The starting design was a 65-residue minibinder modelled against a putative minor capsid protein from Niallia. Its second helix and the loop before it lay along the target's lysine-rich N-terminal segment, while its third helix and tail reached across the target's strands.

Target sequence: MVKVKPIPKKVLPHSIEYERYSGEGRNGPTYDMAITVNNVRIEPTSEKVVDSNGEQIQLKSKLFIDAVNSAPTVHLKEKSIVHFNGNDYYIQSVAPFYANSSMVHHWELRLI

Starting design: NLDYLSDEEIMRRIKDFVYEINGGEIILDDETFEKVLEYFSSLGIPEERILKGFVLLNSYVYSHQ

Binder Ile27, Asp29, Phe33, Leu37, Phe54 and Asn58 met the target between Lys3 and Val11. Binder Glu48, Lys52, Val55 and Ser59 crossed a strand surface that included target Arg41, Glu43, Phe64 and Glu108. In the binder's tail, Tyr62 lay between the target's N-terminus and His105, and His64 rested on target Phe97. All structures and binding outcomes here were computed, with no experimental measurements behind them. Each substitution was made in the binder, on the current lead, which at first was the starting design.

The first candidate, p.Glu48Ile, replaced a third-helix glutamate that formed a salt bridge with target Arg41. Judged against the current lead, its predicted hold on the target was looser. No reliable bound arrangement emerged, but isoleucine cannot pair with arginine's charge, and losing that pairing was the likely cost.

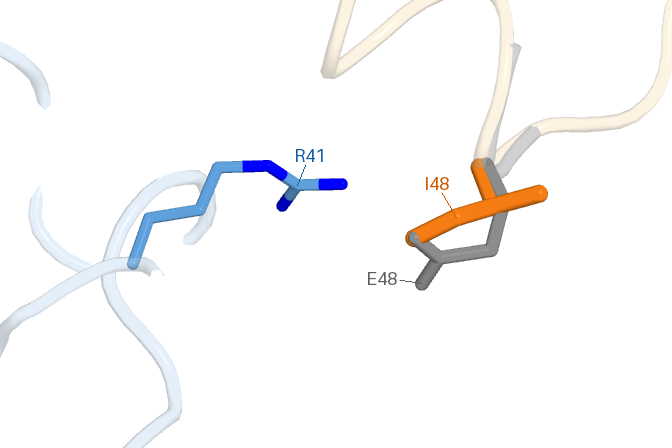
The p.Glu48Ile variant laid onto the earlier design's pose near target Arg41, with the old side chain gray, the new one orange and target residues blue. Dashes in these pictures mark polar contacts in a single prediction; the text follows the consensus of the predictions, so the two can differ.

The substitution p.Ser59Trp changed a third-helix serine that touched target Phe97 and hydrogen-bonded to target His106 and Glu108. After it, the binder was predicted to bind far more loosely. The complex could not be placed with confidence. A bulky indole probably did not fit where a small hydroxyl had met polar partners.

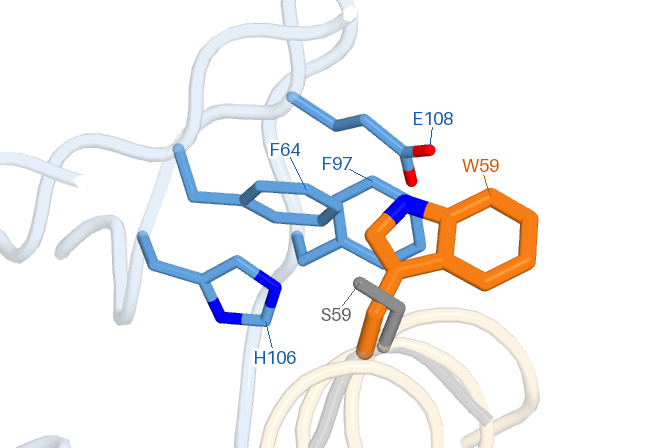
The p.Ser59Trp variant laid onto the earlier design's pose, with target Phe64, Phe97, His106 and Glu108.

In the second helix, p.Phe33Gln replaced a ring that rested against target Pro8, Lys10 and Val11. By the model's reckoning, this candidate was a much weaker binder than the current lead. Its placement was uncertain, but a flexible amide would be a poor match for the nonpolar surface offered by proline, valine and the lysine's carbon chain.

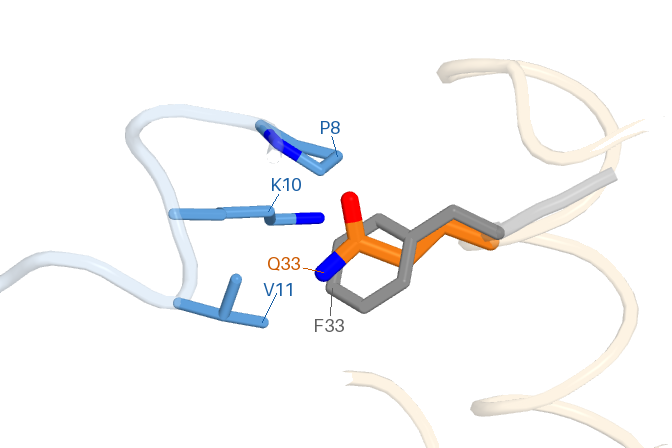
Close-up of p.Phe33Gln with target Pro8, Lys10 and Val11.

One turn along, p.Leu37Pro changed a leucine that leaned on target Lys10. The predicted binding outcome, compared with the current lead, was a large loss. There was no dependable pose to inspect. Proline lacks the backbone hydrogen that a helix uses for bonding, so it may have distorted the second helix.

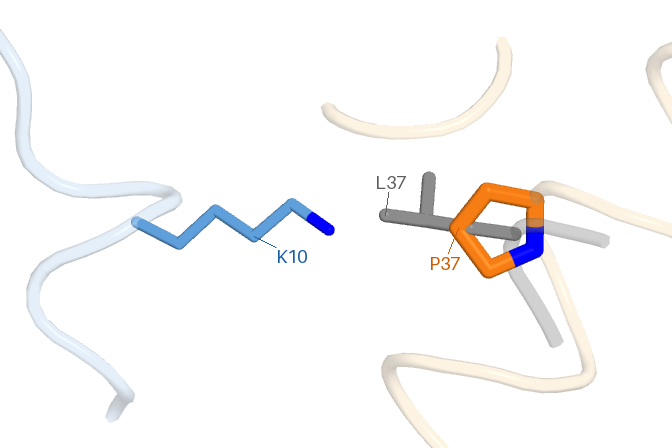
Close-up of p.Leu37Pro with target Lys10.

The candidate p.Phe33Tyr added a hydroxyl to the ring lying on target Pro8, Lys10 and Val11. In the prediction, this made the binder stickier toward the target, and it became the current lead. Tyr33 stayed on target Lys10 and Val11, though not Pro8. Binder Glu34 gained a salt bridge to target Lys10 as binder Leu37 left that residue, and binder Ile27 reached target Lys5. The hydrogen bond from binder Tyr62 moved along the target backbone from Lys3 to Lys5. Tyrosine seems to have preserved aromatic packing while allowing a useful resettling.

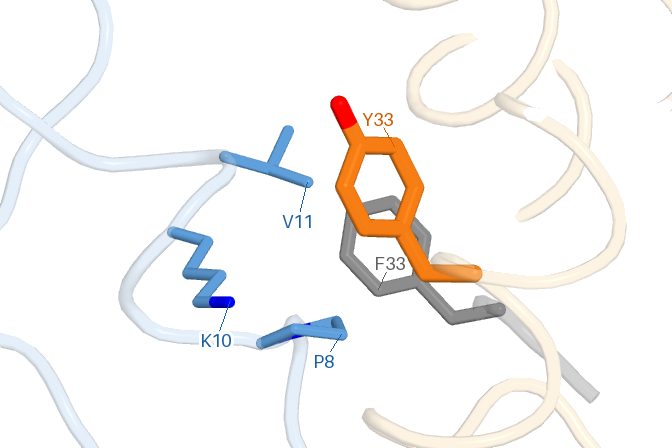
Close-up of p.Phe33Tyr with target Pro8, Lys10 and Val11.

Next, p.Leu51Ala shortened a third-helix leucine that touched target Val11. Against the current lead, its modelled hold was much firmer, and it was carried forward alongside Tyr33. Ala51 still touched target Val11, while a salt bridge between binder Glu25 and target Lys3 disappeared. These contacts do not explain the gain, though a smaller side chain may have relieved crowding.

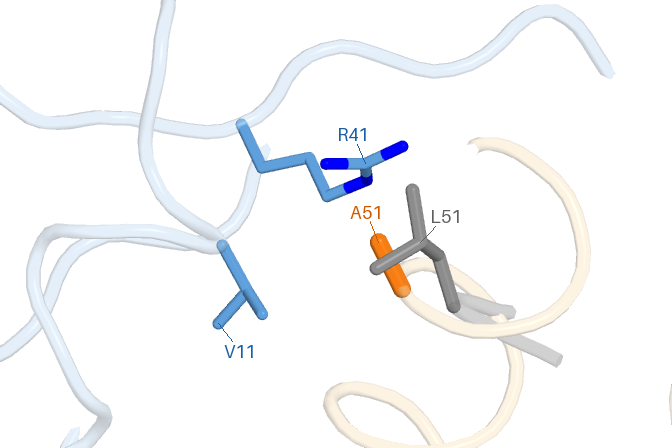
Close-up of p.Leu51Ala with target Val11 and Arg41.

With p.Ser59His, an imidazole replaced the serine that met target Phe97, His106 and Glu108. Afterward, the binder was expected to bind more loosely. His59 kept the hydrogen bonds and the Phe97 contact and added packing against target Phe64 and Glu108, but binder Tyr62 lost touch with target Val2. Accommodating the larger residue may have shifted the neighbouring tail.

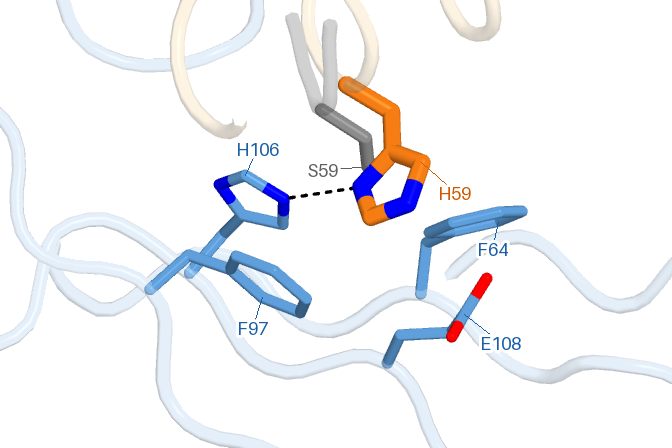
Close-up of p.Ser59His with target Phe64, Phe97, His106 and Glu108.

The substitution p.Asn58Trp replaced a third-helix asparagine that sat against target Ile7. The model rated this candidate a far weaker binder than the current lead. It gave no trustworthy bound structure, and the large ring plausibly lacked room beside the target's N-terminal segment.

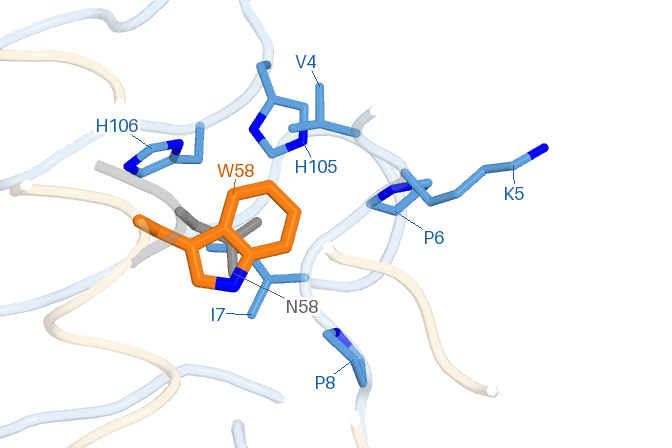
Close-up of p.Asn58Trp with target Val4 through Pro8, His105 and His106.

At the same position, p.Asn58Arg exchanged the amide beside target Ile7 for a long, positive side chain. Relative to the current lead, the computed result was a large loss in binding. Again the pose was unresolved. Excess size would account for both replacements of Asn58, and arginine's charge may also have been unwelcome near the target's lysines.

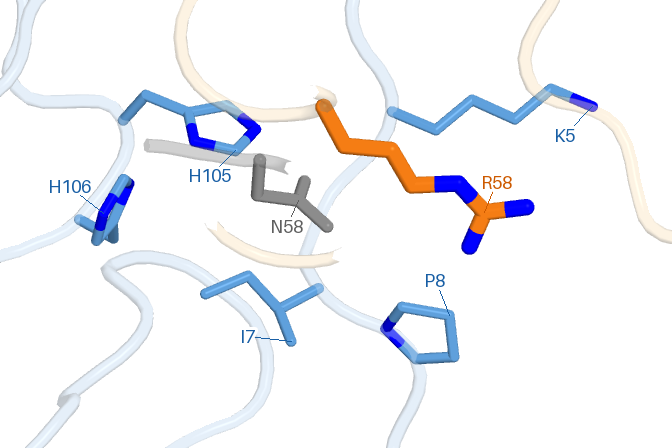
Close-up of p.Asn58Arg with target Lys5, Ile7, Pro8, His105 and His106.

The candidate p.Ser59Leu put a hydrocarbon in place of the serine that touched target Phe97 and bonded to target His106 and Glu108. As modelled, this left the binder much less sticky. No convincing complex was found. Leucine, histidine and tryptophan all added bulk here, and histidine probably cost least because it could retain the hydrogen bonds.

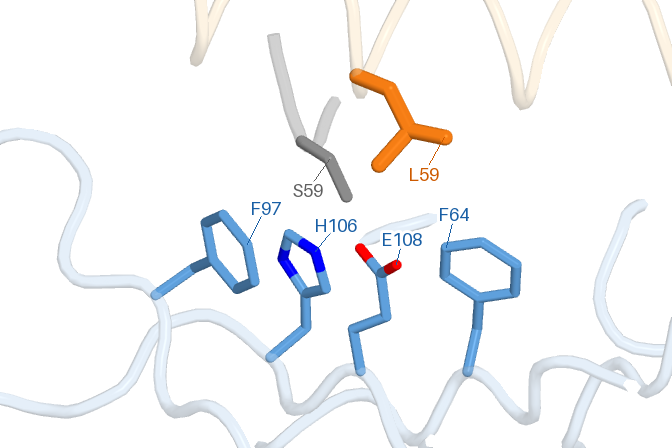
Close-up of p.Ser59Leu with target Phe64, Phe97, His106 and Glu108.

In the second helix, p.Glu34Gln neutralized the glutamate that lay against target Lys10 and formed a salt bridge with it. The predicted hold was neither appreciably firmer nor looser than that of the current lead, which kept Glu34. Gln34 hydrogen-bonded to the same lysine, suggesting that a neutral polar partner could stand in for the charged one.

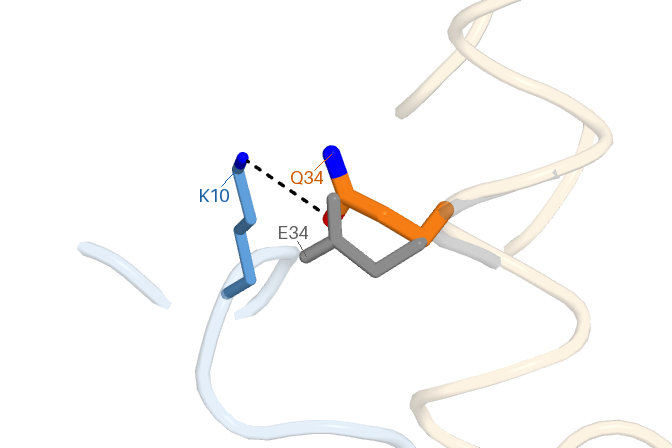
Close-up of p.Glu34Gln with target Lys10.

The substitution p.Ala51Lys lengthened the side chain facing target Val11 and gave it a charge. After this change, the binder was predicted to bind more loosely. Lys51 kept that contact and added a hydrogen bond to the backbone of target Lys10. As with leucine, its size may have been a burden, and a positive charge near target Arg41 could have added to the cost.

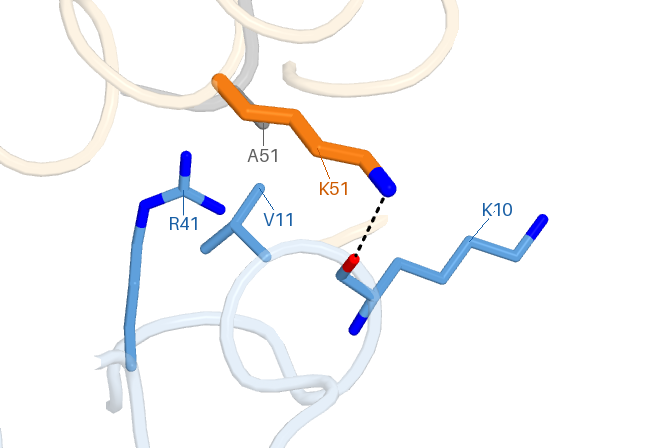
Close-up of p.Ala51Lys with target Lys10, Val11 and Arg41.

With p.Tyr33Trp, a larger ring replaced the tyrosine lying on target Lys10 and Val11. By the model's estimate, this candidate was about as good a binder as the current lead, and Tyr33 stayed. Trp33 met the same residues, although binder Glu34 lost its packing against target Lys10. The site apparently accepted aromatic rings of different sizes far more readily than glutamine.

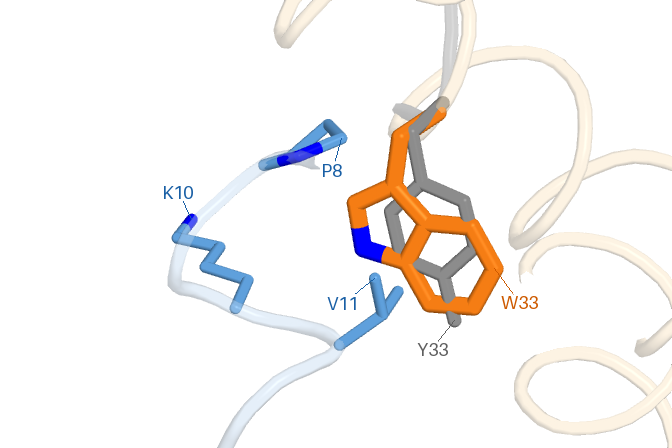
Close-up of p.Tyr33Trp with target Pro8, Lys10 and Val11.

The candidate p.Val55Ala trimmed a third-helix valine that contacted target Val11, Arg41 and Phe64. The predicted binding outcome was a gain, and this became the current lead, with Tyr33 and Ala51 retained. Ala55 touched only target Phe64. Binder Ala51 left target Val11, and binder Ser59 lost its contact with target Phe97 and its hydrogen bond to target His106. The lost contacts do not account for an improvement. Perhaps the helix sat more comfortably with less bulk beneath it.

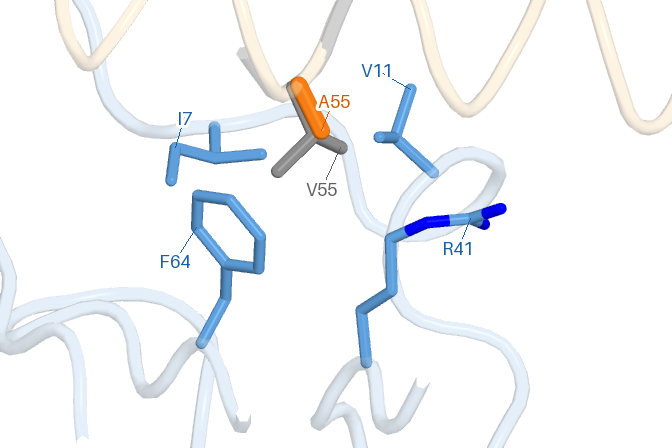
Close-up of p.Val55Ala with target Ile7, Val11, Arg41 and Phe64.

In the tail, p.Ser63Tyr changed a serine whose backbone hydrogen-bonded to that of target Tyr98. In the model, it rendered the binder less sticky toward the target. Tyr63 only grazed target Phe97 and Tyr98. Binder Ser59 recovered its contacts with target Phe97 and His106, and binder Glu48 gained a backbone hydrogen bond to target Arg41, but these apparently did not make up for the tail's lost backbone pairing.

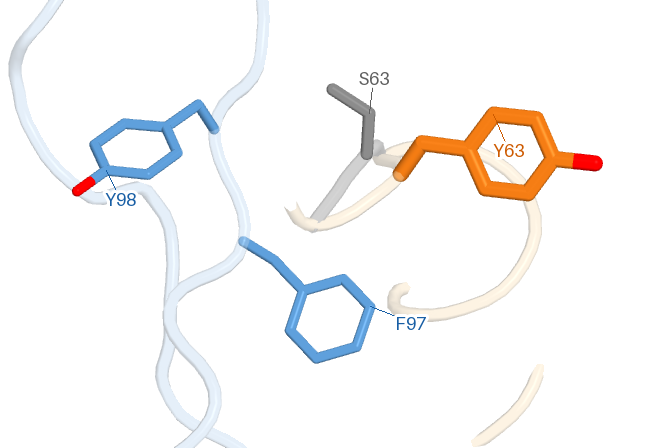
Close-up of p.Ser63Tyr with target Phe97 and Tyr98.

The substitution p.Asp29Tyr replaced a loop aspartate that rested on target Lys5. Compared with the current lead, its computed hold was far looser. The binder's position could not be established. A short acidic residue may have suited the nearby target lysines or steadied the start of the binder's second helix, roles that tyrosine would fill poorly.

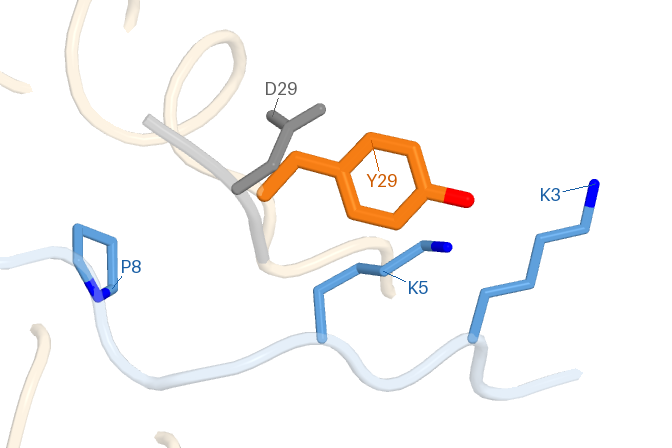
Close-up of p.Asp29Tyr with target Lys3, Lys5 and Pro8.

Next, p.Tyr62His changed the tail residue that nestled among target Val2, Val4, Tyr98, Ala99 and His105 and hydrogen-bonded to the backbone of target Lys5. The binder was then expected to bind much more loosely. His62 reached only target Ala99 and His105. Elsewhere, binder Glu25 paired with target Lys3, binder Ser59 regained target Phe97 and His106, and binder Glu48 no longer sat close to the like charge of target Glu43. Those changes seem to have mattered less than tyrosine's reach to the target's N-terminal segment.

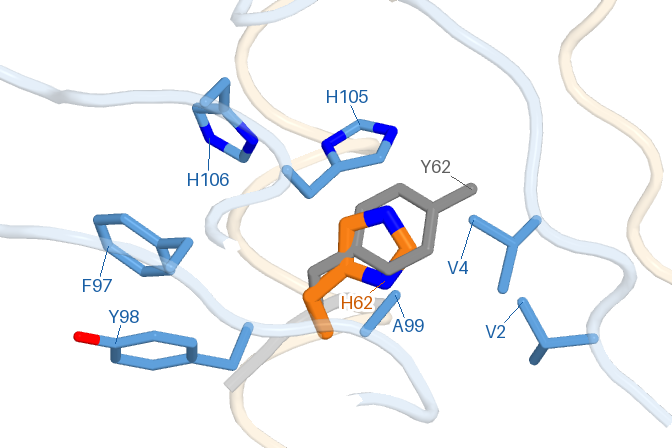
Close-up of p.Tyr62His with target Val2, Val4, Phe97, Tyr98, Ala99, His105 and His106.

The candidate p.Leu28Phe enlarged a loop leucine that only brushed target Lys5, Pro6 and Pro8. The model judged it a much weaker binder than the current lead. It had no reliable pose, and such light contacts do not explain the drop. The ring may have disturbed the binder's own packing or the shape of its loop.

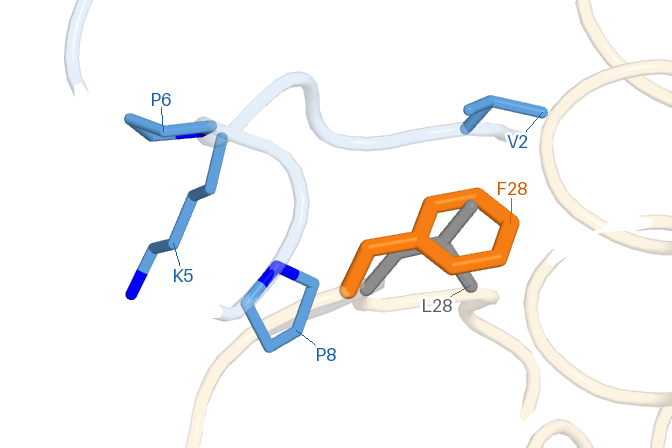
Close-up of p.Leu28Phe with target Val2, Lys5, Pro6 and Pro8.

In the same loop, p.Glu25Asp shortened a glutamate that made glancing contact with target Met1 and Lys3. Set against the current lead, the predicted binding outcome was a wash, and Glu25 stayed. Asp25 formed a salt bridge with target Lys3 and a hydrogen bond to the backbone of target Met1, which also paired with the backbone of binder Gly24. Polar bonds at a chain end may have offered little over contact with water.

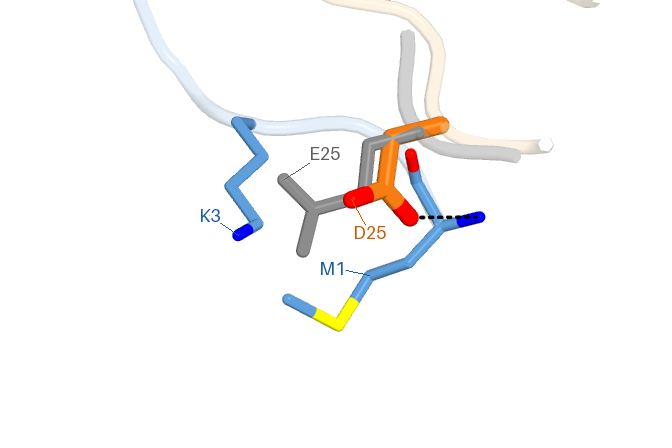
Close-up of p.Glu25Asp with target Met1 and Lys3.

The best design overall combined p.Phe33Tyr, p.Leu51Ala and p.Val55Ala. It was predicted to bind far better than the starting design, and its interface was modelled with confidence.

Final design: NLDYLSDEEIMRRIKDFVYEINGGEIILDDETYEKVLEYFSSLGIPEERIAKGFALLNSYVYSHQ

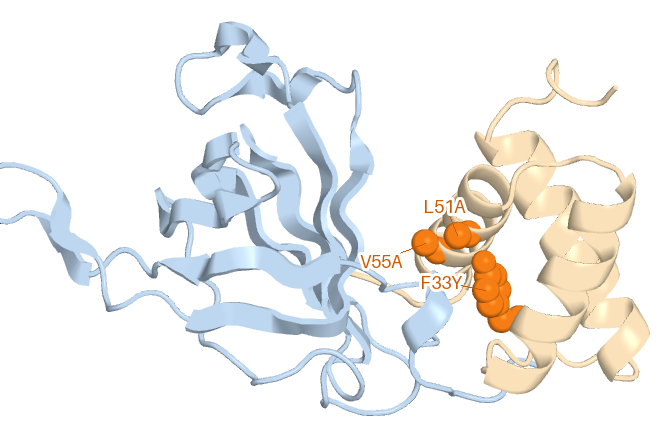
The whole final complex, with the target pale blue, the binder pale orange and the side chains that differ from the start as orange spheres.

The predictions favored aromatic residues at binder positions 33 and 62. Tyrosine at 33 covered target Pro8, Lys10 and Val11 in the final complex, and tryptophan had served about equally well. Tyrosine at 62 linked the target's N-terminal segment to its Tyr98, Ala99 and His105. Along the binder's third helix, the preference was for small side chains: alanine at 51 and 55, asparagine at 58 against target Ile7, and serine at 59 bonding to target Glu108.

Around that core, the predictions favored keeping binder Glu48 opposite target Arg41, binder Asp29 beside target Lys5, either glutamate or glutamine at binder position 34 for target Lys10, and binder Ser63 in backbone pairing with target Tyr98. They argued against added bulk at binder positions 28, 29, 51, 55, 58, 59 and 63, glutamine at 33, histidine at 62 and proline at 37. Extra contacts alone were a poor guide to predicted binding, which improved when the third helix presented less bulk to the target.